# Reading a nanobody interface on a Rhabditida glutaredoxin domain

The target was a glutaredoxin domain-containing protein from Rhabditida, and the binder was a 124-residue nanobody. All structures and effects on binding below were computed predictions, not measurements.

Target sequence: MNGGYMGVARQNGGYGYSYRSYIERQSRRYPVMIYTLVQCVPCNRAKHLLATTYPDVPSHYLELVGVEDWQRQLQADLHQMTGQVTFPYIFVCGDFIGGASNLFEMHKSGQLRQVLNNCMPRQ

Starting nanobody: QVKLEESGGGLVQAGGSLRLSCAASERTDSIYYMAWFRQAPGAEREFVAVIRWNSGKTYYADSVKGRFTISRDNAKVTVYLQMNNLKREDTAVYFCAVILSRSPPGIIILQTYWGQGTQVTVSS

The two are predicted to dock like this:
Amino acid sequence: MNGGYMGVARQNGGYGYSYRSYIERQSRRYPVMIYTLVQCVPCNRAKHLLATTYPDVPSHYLELVGVEDWQRQLQADLHQMTGQVTFPYIFVCGDFIGGASNLFEMHKSGQLRQVLNNCMPRQ
Amino acid sequence: QVKLEESGGGLVQAGGSLRLSCAASERTDSIYYMAWFRQAPGAEREFVAVIRWNSGKTYYADSVKGRFTISRDNAKVTVYLQMNNLKREDTAVYFCAVILSRSPPGIIILQTYWGQGTQVTVSS
Repeated sequence: MNGGYMGVARQNGGYGYSYRSYIERQSRRYPVMIYTLVQCVPCNRAKHLLATTYPDVPSHYLELVGVEDWQRQLQADLHQMTGQVTFPYIFVCGDFIGGASNLFEMHKSGQLRQVLNNCMPRQ
Repeated sequence: QVKLEESGGGLVQAGGSLRLSCAASERTDSIYYMAWFRQAPGAEREFVAVIRWNSGKTYYADSVKGRFTISRDNAKVTVYLQMNNLKREDTAVYFCAVILSRSPPGIIILQTYWGQGTQVTVSS
């Protein structure tokens, strides 16, 4: 498919290089969706928590190197949507919850398990 | 499971050259990027160079532009880093990374897998 990123910027032919619809769709598609950098310490801590303590939860990542224009535009849209300027951007059950520190706080309080239990589809 | 095999590191004098190689076990149709990062003692791992697999487009850290060249061999599923005019500050463990697209068409999920690293030491 020409412009194999039409789903992010080109799938509906009317892209303005806005990723808002993509971000909303992705956040609802997966119980945990995380936008990260490939080499980012807080990002790695978040991934480690999820892998070790929530292995039952499908977590999905968009791991960016940050060298292409579409990646910079994606971050600009994340910033505008969330008010947060730094990676990671963490969405749980379609809701933006913040970065790594916010994820750890929700984990410590038990809220993360509770929220995930309420939104995970029954198989 | 993806497996990365790095080679080509070693000891070299300042001003010298080395060529690093990294072969991936993953099929080319799922590879989004292959990249080199490096980590000096006591430092965080830092970006060096990346190649977009399907187009061949390349990007470099400012500190290596003009001295390093990333390239690929599609048939061997292998990425190379030609390092010229090496400096003492280039001393580091060099890590190969493959970034895979793991999603249905039209949706991007990108996940990174790392090699074990190869040491490059530049002496004066």

Numbering runs sequentially along each chain rather than following an antibody scheme.

The nanobody's CDR3 lay along a target strand, with binder L110 pairing its backbone with target Y61 and E63. Beside it, binder I107 touched target helix residue R29. Binder Y33, F47, V50 and Y59 gathered around the target loop carrying V65, V67 and E68, while Y32 rested on target W70. Framework residues F37 and W114 covered target V38.

## 1. S55G and I108F

With S55G and I108F, the complex was predicted to be more stable. Position 55, in CDR2, had no steady contact before or after. In CDR3, F108 kept isoleucine's backbone hydrogen bond to target Y22 and its packing on target L62, and also reached target W70. The added aromatic contact plausibly helped, although the mutations were not separated. Both were carried forward.

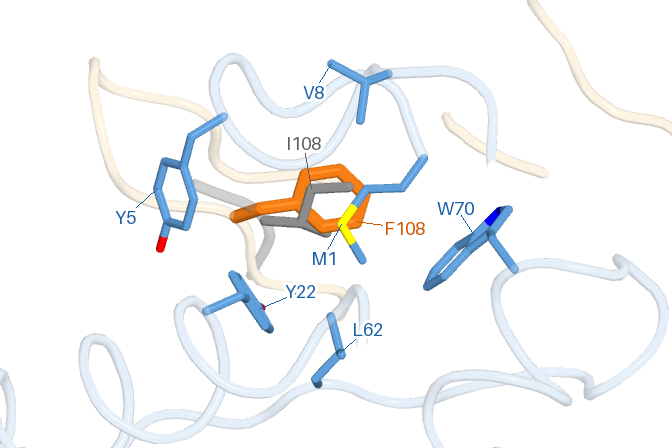
I108F near target Y22, L62 and W70, with the old side chain gray, the new one orange and target residues blue. Each close-up shows one of several predicted models, with close polar atoms joined by dashes; a bond that most other predictions lack is treated as absent in the text.

## 2. N54S and F108I

The N54S, F108I variant probably bound worse than the best design so far, according to the prediction. Serine lost a faint contact with target N2. Isoleucine touched target Y5 and L62 but no longer W70, which fitted the idea that this site rewarded a larger ring. Neither mutation was kept.

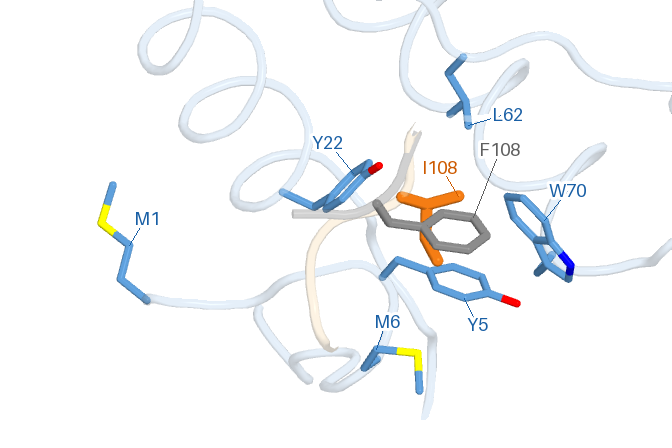
F108I beside target Y5, Y22, L62 and W70.

## 3. Y33V and L110N

The prediction placed Y33V with L110N far below the best design so far. In CDR1, Y33 had packed on target V65 and E68 and hydrogen-bonded to E68 and Q71; valine, short and without a hydroxyl, only grazed that loop. N110 lost leucine's backbone pairing and its packing on target L62, though it hydrogen-bonded to the target E63 backbone. A new salt bridge from binder R52 to target E68 apparently could not compensate, and the pair was dropped.

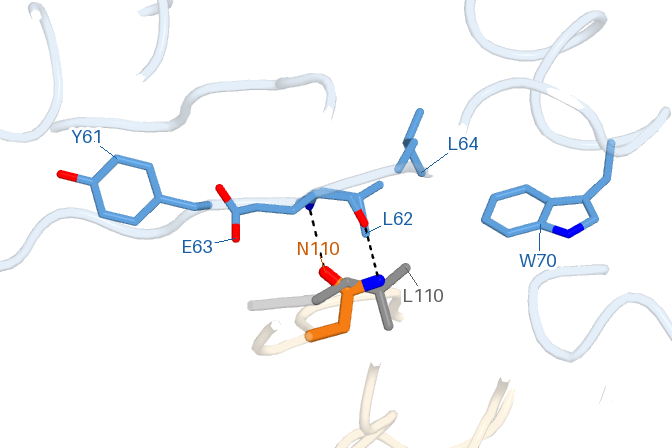
L110N against target Y61, L62 and E63.

## 4. F108W and T112V

For F108W with T112V, the predicted call was greatly enhanced binding. Tryptophan kept phenylalanine's contacts, spread onto target G4, Y5 and M6, and added a backbone hydrogen bond to target Q26. Its broad double ring seemed suited to this largely nonpolar patch. V112 gave up threonine's side-chain hydrogen bond to target E63 but kept the backbone one, and packed on target V38 and E63.

Nearby, binder P104 settled on target Y30 and H60, and the P105 backbone bonded to target R29. The gain could not be assigned to one mutation, and this became the best design so far.

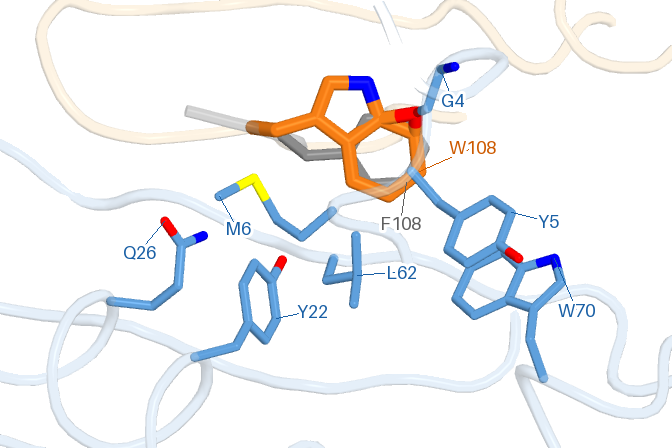
F108W among target G4, Y5, M6, Y22, Q26, L62 and W70.

## 5. Y32F and I107V

Adding Y32F and I107V was expected to make the complex far less stable. Y32 had packed on target G4 and W70 and hydrogen-bonded to W70; phenylalanine touched target Y5 and W70 but lacked that bond. The shorter V107 held target R29 and Y30 but lost Q26 and H60, and binder P104 came away too. Small trims seemed costly, so the design from step 4 remained the parent.

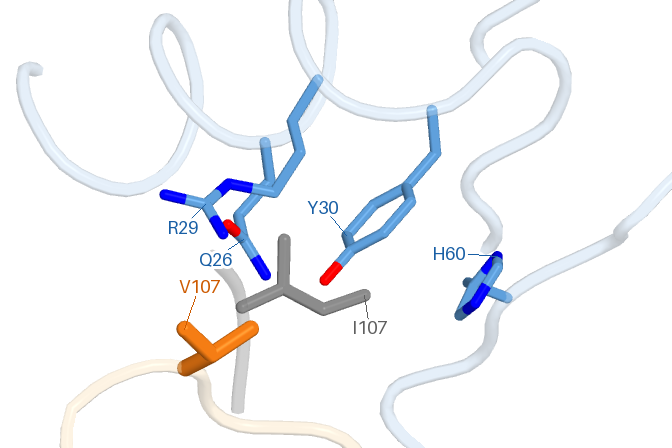
I107V facing target Q26, R29, Y30 and H60.

## 6. Y59D and W108F

The Y59D, W108F variant was predicted to bind far worse. It had no reliable pose, so new contacts could not be read. Aspartate replaced a CDR2 ring that had packed on target V67 and E68, and might have repelled the glutamate. Phenylalanine offered less surface than tryptophan.

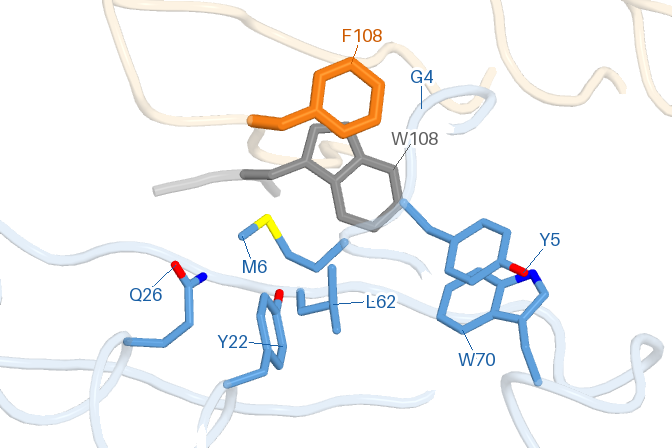
W108F laid onto the earlier design's pose, near target Y5, M6, L62 and W70.

## 7. R52F and P104T

Computed binding for R52F with P104T fell far below that of the best design so far. The nanobody adopted a different pose. R52 had only brushed target E68, whereas F52 packed on target V38, Q39 and V65. T104 lost proline's hold on target Y30 and H60. New hydrophobic contacts therefore did not guarantee a better interface.

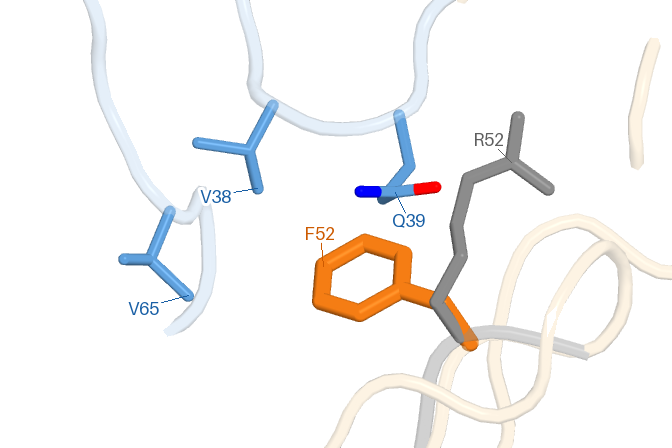
R52F near target V38, Q39 and V65, with the old binder laid onto the new pose.

## 8. P104D and W108I

P104D with W108I was predicted to reduce binding sharply. Aspartate traded proline's packing on target Y30 and H60 for a salt bridge to target R29 and a hydrogen bond to Y30. Of tryptophan's many contacts, isoleucine retained only target Y5 and the backbone bond to target Y22. The charge pair apparently could not offset so much lost packing.

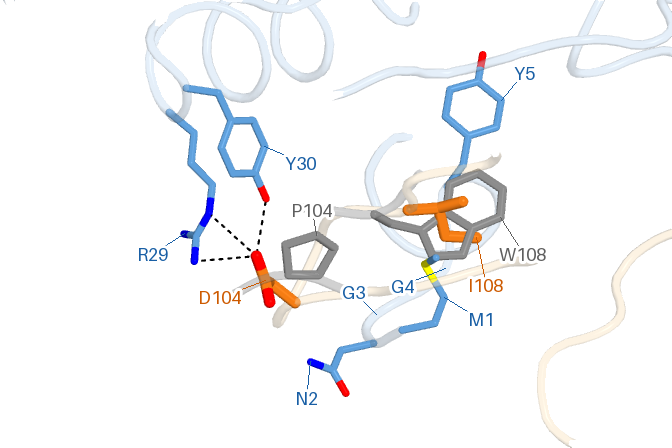
W108I and P104D near target Y5, R29 and Y30.

## 9. L110R and Q111N

Given L110R and Q111N, the modelled complex was far less stable. L110 had packed on target L62 and W70 and paired its backbone with target E63. Arginine made no lasting contact, perhaps because its charge suited this nonpolar spot poorly. Position 111 stayed marginal. The pose shifted, and binder Y32 lost its hydrogen bond to target W70.

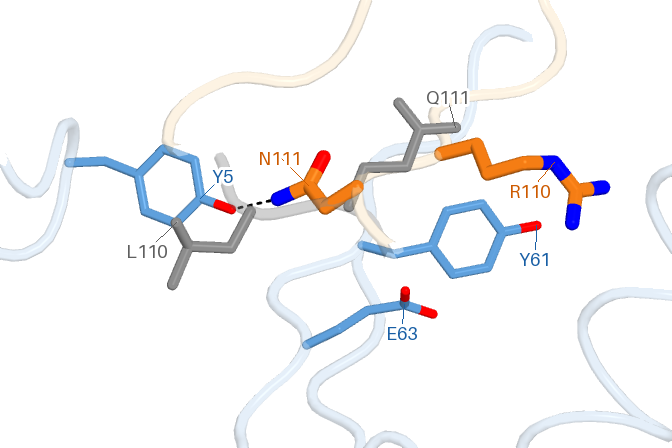
L110R and Q111N near target Y5, Y61 and E63, with the old binder laid onto the new pose.

## 10. P104D and L110N

The P104D, L110N variant probably bound far worse, by the prediction. This time aspartate formed no salt bridge and merely skimmed target N2. N110 still touched the target strand, pairing with Y61 and packing on L62 and E63, but lost target W70. In the shifted pose, binder P105 also lost its backbone bonds to target R29 and Y30.

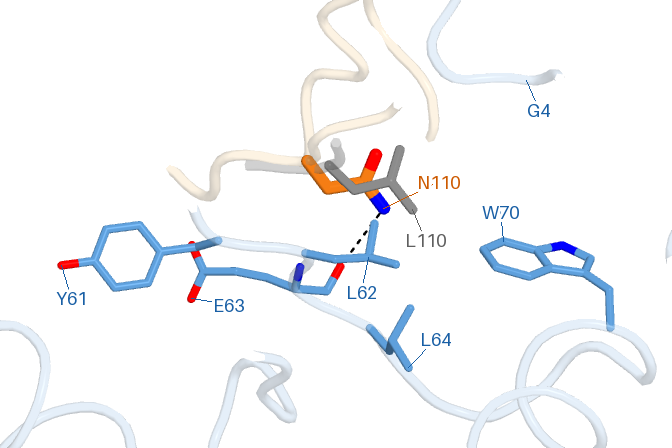
L110N beside target Y61, L62, E63 and W70.

## 11. Y32G and R52L

The prediction ranked Y32G with R52L far beneath the best design so far. Glycine, having no side chain, gave up tyrosine's contacts with target G4 and W70. L52 packed on target E68, which arginine had hardly reached. The pose moved, and binder F47 and V50 left target V65, suggesting that Y32 might have helped to position the nanobody.

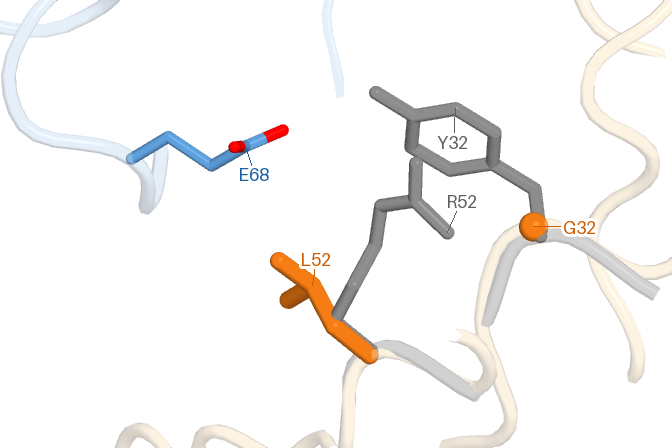
Y32G and R52L with target E68, the old binder laid onto the new pose.

## 12. Y32H and I107F

For Y32H with I107F, the computed call was much weaker binding. No trustworthy pose emerged. Histidine may have been too short to reproduce tyrosine's bond to target W70, or phenylalanine too bulky for isoleucine's place among target Q26, R29, Y30 and H60.

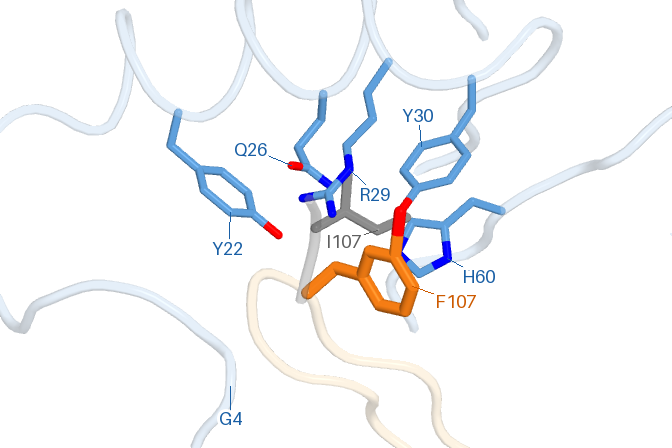
I107F near target Q26, R29, Y30 and H60.

## 13. Y33L and I99T

With Y33L and I99T, the complex was expected to be much less stable, and its arrangement was uncertain. Both original residues had packed on target V65. Leucine could not supply tyrosine's hydrogen bonds to target E68 and Q71, while threonine made position 99, in CDR3, smaller and more polar. Either could have mattered.

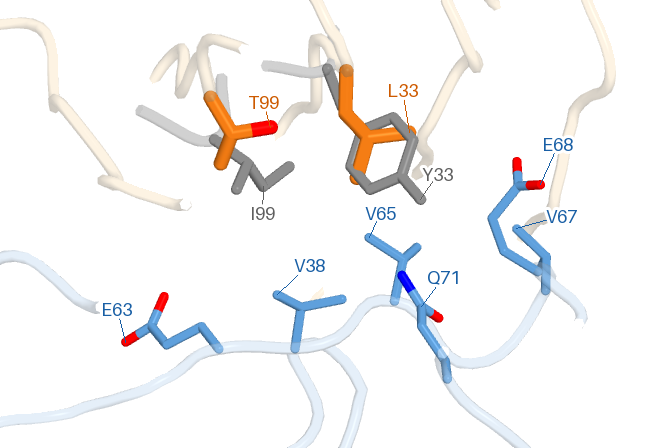
Y33L and I99T near target V65, E68 and Q71.

## 14. Y32I and P105F

The Y32I, P105F variant was predicted to bind much more weakly and could not be placed with confidence. Isoleucine removed the ring and hydroxyl facing target W70. P105 had bonded to target R29 and Y30 through its backbone, so its rigidity may have held the loop in a useful shape.

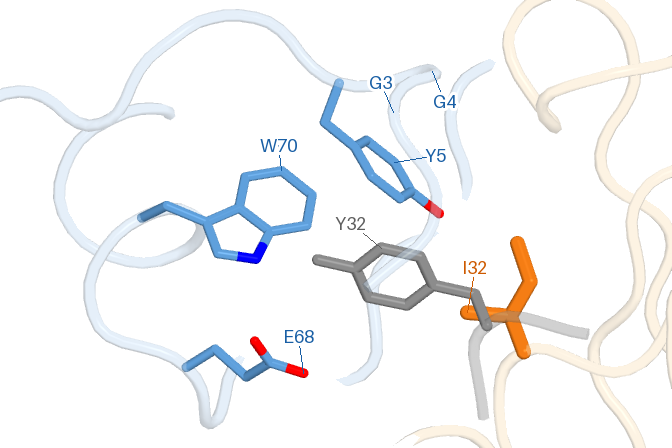
Y32I near target G4, Y5 and W70.

## 15. P104I and G106S

Predicted binding put P104I with G106S below the best design so far. I104 kept proline's contact with target Y30 but lost H60. S106 packed on target R29, which glycine had only grazed, while binder I109 left target Y61. Replacing proline and glycine may have altered the CDR3 turn, and neither mutation was kept.

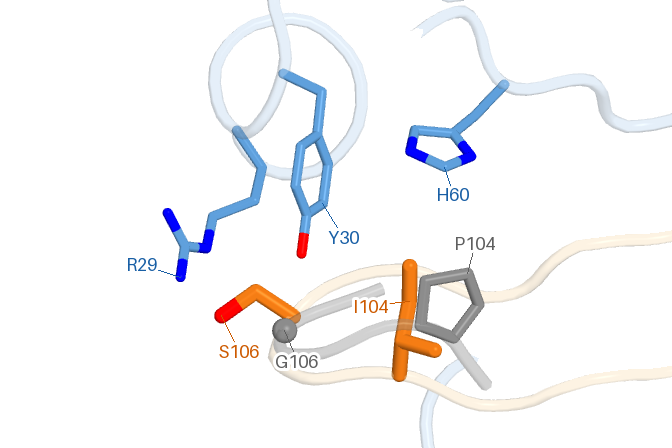
P104I and G106S beside target R29, Y30 and H60.

## 16. Y59M and L110Y

Y59M with L110Y was predicted to weaken binding greatly, with no dependable pose to explain why. Methionine removed the flat ring lying on target V67 and E68. Tyrosine may have crowded leucine's space against target L62 and W70.

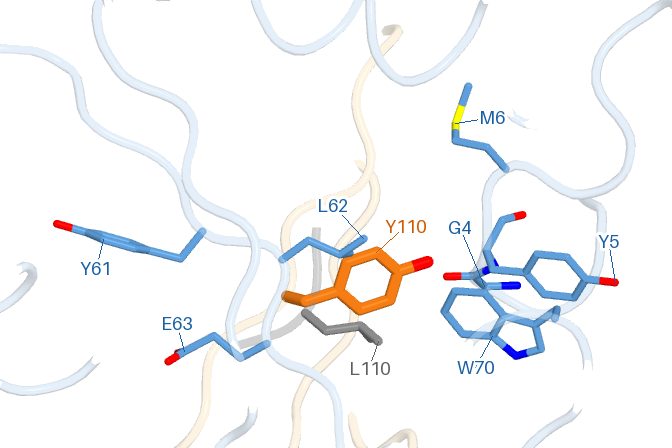
L110Y laid onto the earlier design's pose, near target L62, E63 and W70.

## What the predictions favor

The best design overall came from step 4. It differed from the start by S55G, I108W and T112V, had a confidently modelled interface, and was predicted to bind far better.

Final nanobody: QVKLEESGGGLVQAGGSLRLSCAASERTDSIYYMAWFRQAPGAEREFVAVIRWNGGKTYYADSVKGRFTISRDNAKVTVYLQMNNLKREDTAVYFCAVILSRSPPGIWILQVYWGQGTQVTVSS

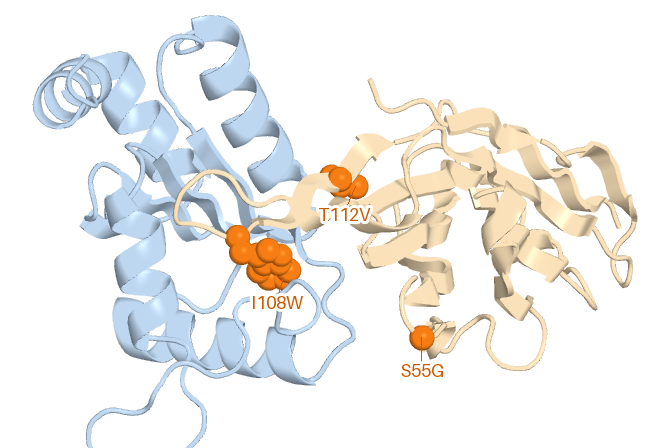
The final complex, with the target pale blue, the binder pale orange and side chains that differ from the start as orange spheres.

Because mutations came in pairs, each positional preference remained an inference. The predictions favored a large aromatic at binder position 108, with tryptophan spanning target G4, Y5, M6, L62 and W70. They favored leucine at 110, pairing with the target strand at E63, and accepted valine at 112 against target V38. Prolines at 104 and 105 and isoleucine at 107 suited the target surface around R29, Y30 and H60.

Outside CDR3, they favored tyrosines at 32 and 33, whose rings packed and whose hydroxyls could bond to target W70, E68 and Q71. Y59 and the hydrophobic F47, V50 and I99 covered target V65 and V67, while F37 and W114 covered target V38.

The predictions argued against shrinking the aromatic side chains, putting polar, charged or bulkier residues at 110, replacing the CDR3 prolines, or trading broad packing for an isolated salt bridge.